Biochemist: The target is an HPt domain-containing protein from Desulfonatronospira, possibly just one domain of it: MDKSQAYLENLDKIFSGDKALILKACQSFIKHSKTYMEIIHEAHRHKNGPELKRIAHSFKASFVMFGDADAQNAACDLEKIGADDKWDNCATKIKNFNDQLQNSIYHIQKILDSKFESI

The starting binder is a nanobody, numbered sequentially along its chain: QVQLVESGGGVVQAGGSLRLSCAASGSVDDILIMAWYRQAPGNVRRLVAAIFAEDDDTNYEDSVRGRFTISRDNAENTVSLQMNSLKPEDTAIYYCNVVYLDWAKLRIRRSWGQGTQVTVSS

Predicted starting complex, target first:
Amino acid sequence: MDKSQAYLENLDKIFSGDKALILKACQSFIKHSKTYMEIIHEAHRHKNGPELKRIAHSFKASFVMFGDADAQNAACDLEKIGADDKWDNCATKIKNFNDQLQNSIYHIQKILDSKFESI
Amino acid sequence: QVQLVESGGGVVQAGGSLRLSCAASGSVDDILIMAWYRQAPGNVRRLVAAIFAEDDDTNYEDSVRGRFTISRDNAENTVSLQMNSLKPEDTAIYYCNVVYLDWAKLRIRRSWGQGTQVTVSS
């Protein structure tokens, strides 16, 4: 199953097939992803654990909604860094998170571009 | 699990206003979306309005846009629907709905209220 189709199936289940609400959720995710990534970098730079935890938690909720376990785990790693205030591997975890995020953005954009026709 | 208590329904003349309220309680860890649905006699339940907890962004059914306003109070986990310029076709049972993350099971869940009747007289 194509990953965009799997995302759409999970969103459809959550929103009971309401296409307008699914589109709004997808648009919101795209809109906020860049800003939230900037906040993650700032939290890393300033060792702001509570802020890293907050933003990572928000992304984790999105990835649970999409049904993306790898992206969920990447967000969970950042959330744990923020909660534990242990920054040793933070740069590596942020890189992995960003890789997962860019993959998710690609698939969400594909859903938006198709207007649900092919998926 | 999340329990929902709706209030504010009733009978009103066309052109009038009503305000619905819904309070979420119980194991409320992370509410993601709060919404109102309605079901008119002989019809399926349909989305009226939704509000996203992350940024208070909203979505409205076309027939209510400009007349209805959804809002929430995150401190009390309460969502409200201000309904102005009511029409007989707005007559329905209105249901509160929340979408939330259940951390114990790491799953997205939905909860529904019992419904509150809104009747708009000609």

How does it sit?

Structural biologist: Against a mostly helical face. All structures and binding outcomes here are computational estimates, with nothing measured. The binder's Ile33 in CDR1 meets target Phe15, while its framework Leu47 and CDR2 residues Ala50 and Phe52 gather around target Leu21. Binder Asp57 forms a salt bridge with target Lys24. CDR3 covers the target's Ile14, His57, Lys60, Val64 and Met65. This design is our initial reference.

Biochemist: The first round is p.Phe52Ser, replacing a ring that rests on target Leu21, Lys24 and Ala25. What happens?

Structural biologist: Predicted binding is weaker, and the model cannot place the binder reliably. Serine is probably too small and polar to cover that patch.

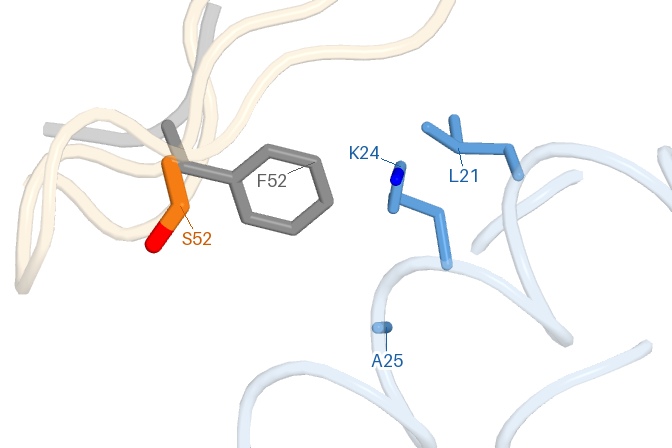
Binder p.Phe52Ser beside target Leu21, Lys24 and Ala25, with the old side chain gray, the new one orange and target residues blue. Throughout, dashed lines are the polar contacts of just the one model drawn; the text counts only contacts that most of the models share.

Biochemist: What about p.Leu106Ala in CDR3? That leucine lies against target Val64.

Structural biologist: It is predicted to be harmless, though no gain, so the reference stays. Alanine makes no consistent target contact, suggesting that this packing is dispensable in the starting design.

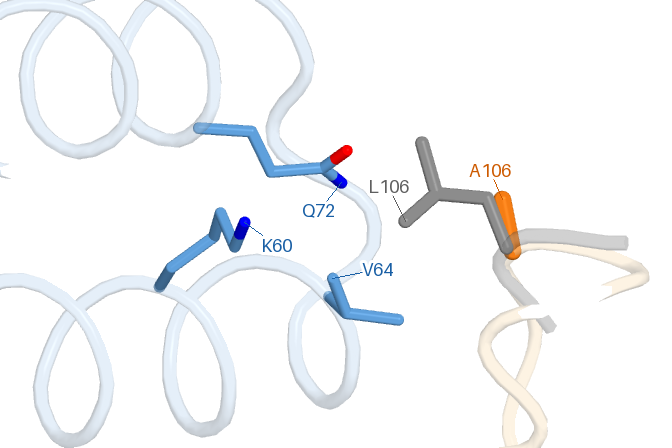
Binder p.Leu106Ala near target Lys60, Val64 and Gln72.

Biochemist: Next come p.Ile33Phe and p.Leu101Tyr together. The isoleucine touches target Phe15, and the CDR3 leucine touches target Val64.

Structural biologist: Predicted binding is much stronger, and this becomes the reference. Phe33 reaches both Phe15 and Leu21 on the target. Tyr101 keeps Val64, adds packing against target Ala61 and hydrogen-bonds to its backbone. Binder Leu32 and Phe52 also gain hydrophobic contacts, although binder Glu54 loses some of its hold. The rings plausibly fill the interface better, but neither mutation can be credited alone.

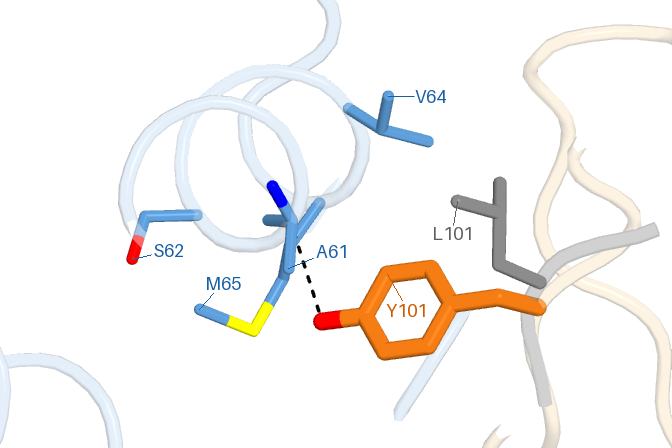
Binder p.Leu101Tyr with target Ala61, Ser62, Val64 and Met65.

Biochemist: And p.Leu106Asn, with that leucine now lying on target Lys60 and Val64?

Structural biologist: It is predicted to impair binding. Asparagine only grazes those residues, and binder Leu32 and Phe52 lose contact with target Phe15. Since alanine was tolerated earlier, the trouble may be a polar group beside Val64, or the changed background.

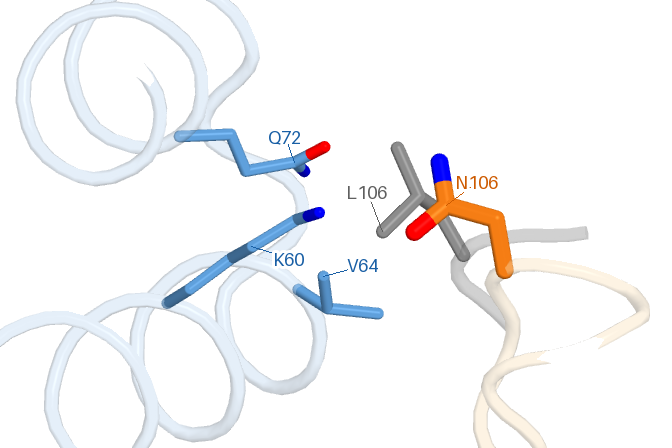
Binder p.Leu106Asn near target Lys60, Val64 and Gln72.

Biochemist: In CDR2, Asp55 has no persistent target contact in the reference. What does p.Asp55Ser do?

Structural biologist: The variant is far less likely to bind, by the model. Serine hydrogen-bonds to target Ser28 and touches His32, but the binder loses its Asp57 salt bridge and Tyr101 hydrogen bond. The loop may resettle at the expense of more useful contacts.

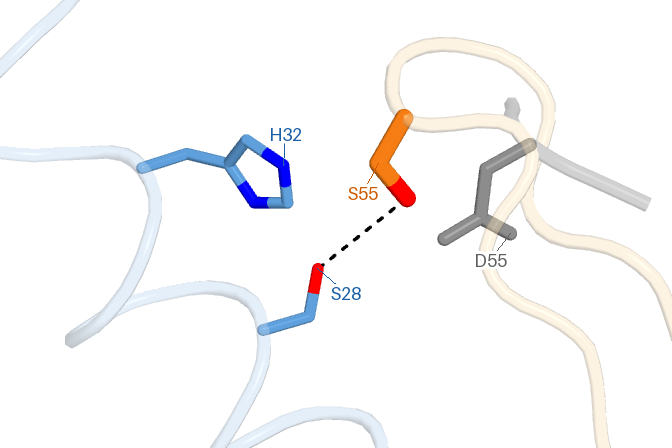
Binder p.Asp55Ser with target Ser28 and His32.

Biochemist: Now p.Glu54Lys with p.Tyr101Glu. Glu54 skims target Ser28 and His32, while Tyr101 engages target Ala61 and Val64.

Structural biologist: Together they are predicted to weaken binding greatly, and no dependable pose emerges. One reverses a charge and the other puts an acid on a nonpolar patch. This round cannot separate their effects.

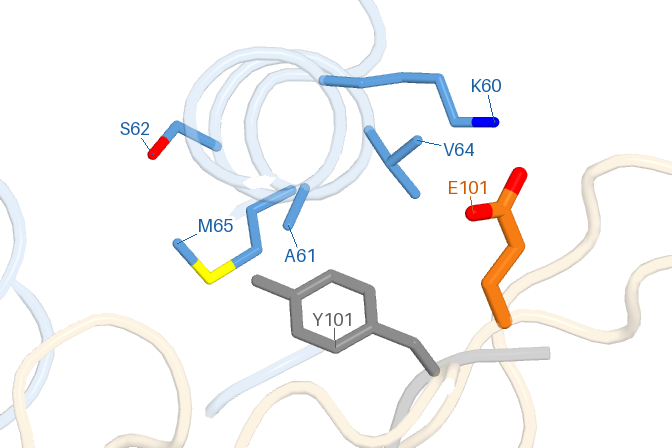
Binder p.Tyr101Glu with target Lys60, Ala61, Ser62, Val64 and Met65.

Biochemist: How does p.Asn59Asp fare? This CDR2 asparagine sits against target Leu21 and Lys24.

Structural biologist: It is predicted to be very harmful, leaving the binder's placement uncertain. An acid might seem to suit Lys24, but binder Asp57 already pairs with that lysine, and burying a charge beside Leu21 is probably costly.

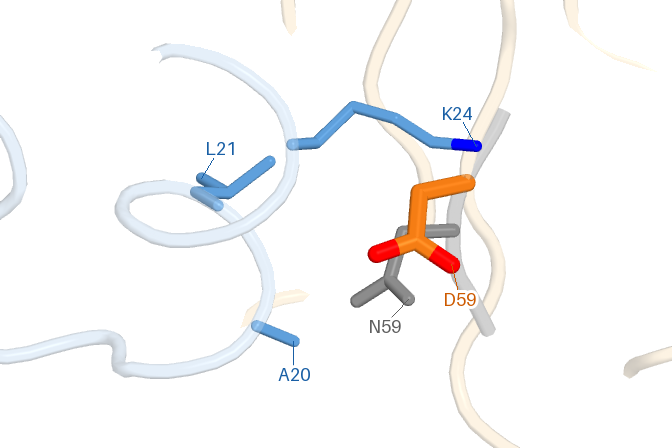
Binder p.Asn59Asp near target Ala20, Leu21 and Lys24.

Biochemist: Take p.Phe52Leu. In the reference, the ring spans target Phe15, Leu21 and Lys24.

Structural biologist: Predicted binding is far weaker. Leucine retains only Lys24, and binder Tyr101 loses its grip on target Ala61. With serine also unfavorable, this position seems to need the breadth of a ring as well as hydrophobicity.

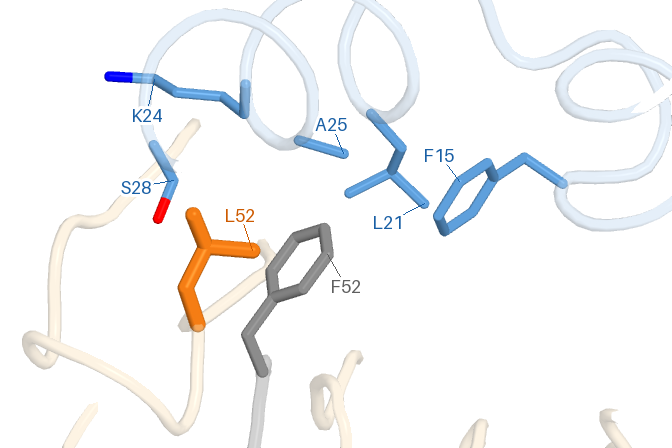
Binder p.Phe52Leu among target Phe15, Leu21, Lys24, Ala25 and Ser28.

Biochemist: What of p.Tyr101Trp, at the tyrosine that lies on target Ala61 and Val64 and bonds to the Ala61 backbone?

Structural biologist: That is predicted to impair binding severely. Tryptophan keeps Val64 but loses both interactions with Ala61, as binder Trp103 also slips off that alanine. The larger ring probably fits poorly and cannot put a donor where the hydroxyl was.

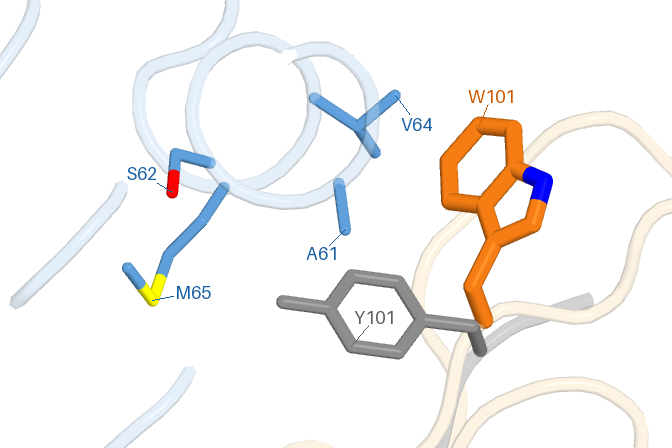
Binder p.Tyr101Trp with target Ala61, Ser62, Val64 and Met65.

Biochemist: Then p.Phe33Gly with p.Tyr101Phe. Phe33 covers target Phe15 and Leu21, and Tyr101 has its Ala61 and Val64 contacts.

Structural biologist: By the model, this pair is much less likely to bind, and it has no trustworthy pose. Glycine presumably leaves a cavity, and phenylalanine lacks the hydrogen-bonding hydroxyl. We cannot tell how much the hydroxyl alone matters.

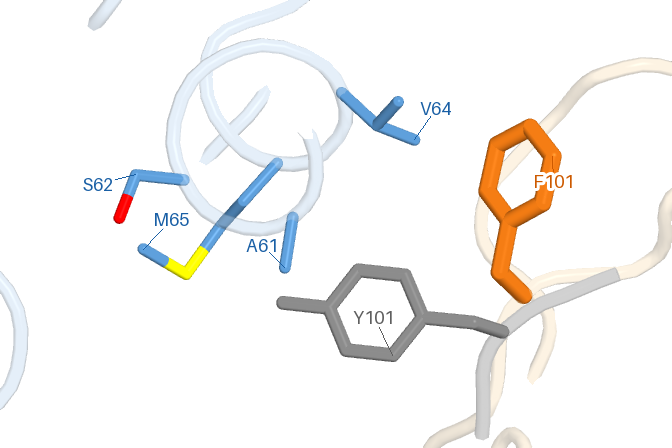
Binder p.Tyr101Phe, with the variant laid onto the earlier design's pose, near target Ala61, Ser62, Val64 and Met65.

Biochemist: And p.Tyr101Glu by itself, replacing those same contacts with target Ala61 and Val64?

Structural biologist: Predicted binding is much weaker. Glutamate merely brushes the target's His57, Lys60, Ala61 and Val64. It offers no ring and, when charged, cannot donate to a backbone carbonyl. This mutation could account for the earlier result with p.Glu54Lys, whose own effect remains unknown.

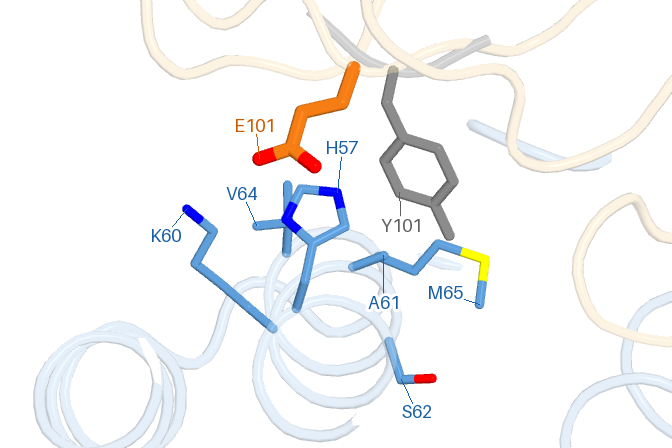
Binder p.Tyr101Glu with target His57, Lys60, Ala61, Ser62, Val64 and Met65.

Biochemist: Consider p.Asp55Pro, again at the aspartate with no regular partner on the target.

Structural biologist: It is predicted to weaken binding sharply. Proline finds no lasting contact either, while binder Ala50 and Asn59 come away from target Leu21. Given the serine result, aspartate may support the loop's shape or supply useful charge, though its own contacts do not explain this.

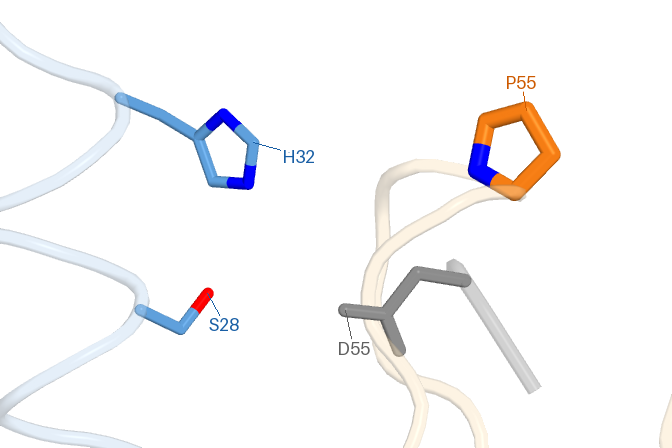
Binder p.Asp55Pro near target Ser28 and His32.

Biochemist: In CDR3, Arg110 hydrogen-bonds to target Ser16 and the backbone of Ile14. What does p.Arg110Lys do?

Structural biologist: It is predicted to strengthen binding and joins the reference. Lysine keeps the Ser16 bond and switches its backbone partner to target Lys13. Its compact charged tip may fit better where this helix gives way to a loop.

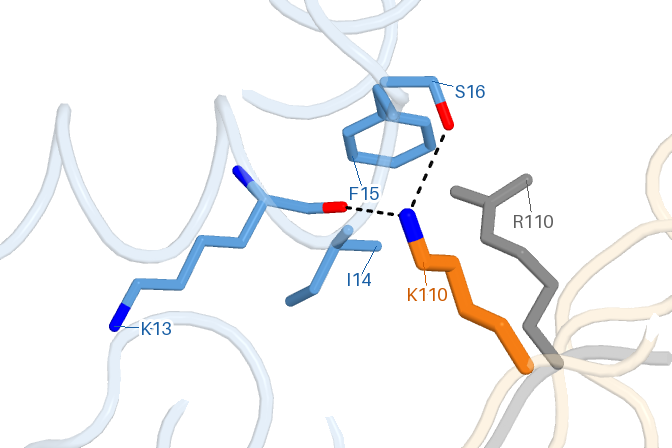
Binder p.Arg110Lys with target Lys13, Ile14, Phe15 and Ser16.

Biochemist: Next is p.Asp30Leu with p.Leu106Ser. Asp30, in CDR1, hardly reaches target His57, and Leu106 rests on target Val64.

Structural biologist: The combination is predicted to be very harmful. Leu30 settles against His57, but Ser106 has no stable contact, and binder Leu32, Leu47 and Ala50 lose packing on target Phe15, Asp18 and Leu21, respectively. A polar residue at 106 would echo the asparagine result, but either mutation could be responsible.

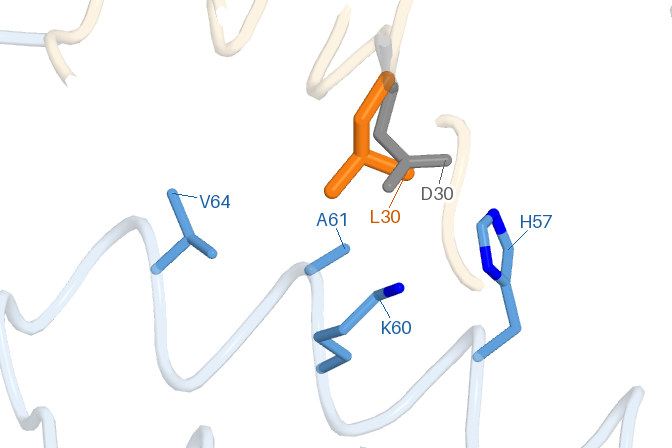
Binder p.Asp30Leu, with the old binder laid onto the new pose, near target His57, Lys60, Ala61 and Val64.

Biochemist: And p.Arg107Leu? That CDR3 arginine only just reaches target Val64.

Structural biologist: It is predicted to improve binding, so it enters the reference. Leucine makes the same faint contact with Val64, so the contacts do not explain the gain. Removing a charge near a hydrophobic patch is one possibility.

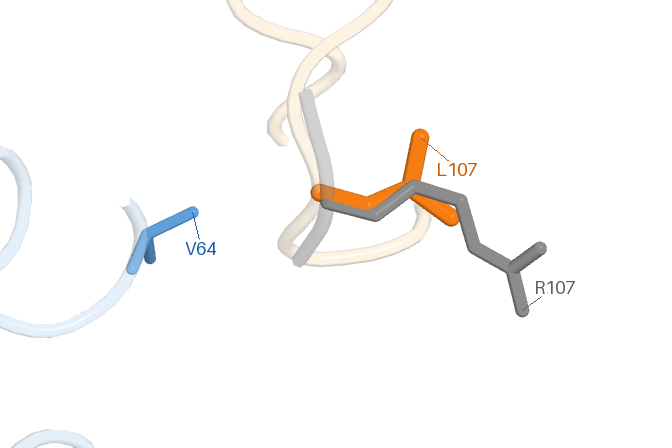
Binder p.Arg107Leu beside target Val64.

Biochemist: Which design comes out best overall?

Structural biologist: The one carrying p.Ile33Phe, p.Leu101Tyr, p.Arg107Leu and p.Arg110Lys. Its modelled interface is confident, and its predicted binding is much stronger than the starting design's.

Its sequence is: QVQLVESGGGVVQAGGSLRLSCAASGSVDDILFMAWYRQAPGNVRRLVAAIFAEDDDTNYEDSVRGRFTISRDNAENTVSLQMNSLKPEDTAIYYCNVVYYDWAKLLIRKSWGQGTQVTVSS

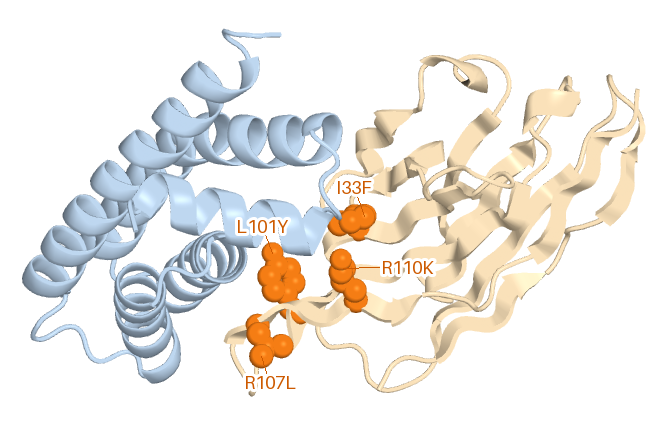
The whole final complex, with the target pale blue, the binder pale orange and side chains that differ from the start as orange spheres.

Biochemist: So what does this target want from a binder?

Structural biologist: The predictions favor close coverage of two hydrophobic patches. Around target Phe15 and Leu21, they favor phenylalanine at binder positions 33 and 52, supported by Leu32, Leu47, Ala50 and a neutral Asn59. Around target Ala61, Val64 and Met65, they favor Tyr101, with its ring and backbone hydrogen bond, accompanied by Trp103 and Ile108. The case for Phe33 rests on paired mutations, and several supporting residues were never varied.

At the edges, the favored binder keeps Asp57 paired with target Lys24, retains Asp55, presents Lys110 to target Lys13 and Ser16, and has nonpolar side chains at 106 and 107. The predictions argue against shrinking Phe52, putting an acid at 59 or 101, enlarging Tyr101 to tryptophan, or placing serine or proline at 55. A new peripheral contact appears to be worth little if the central ones loosen.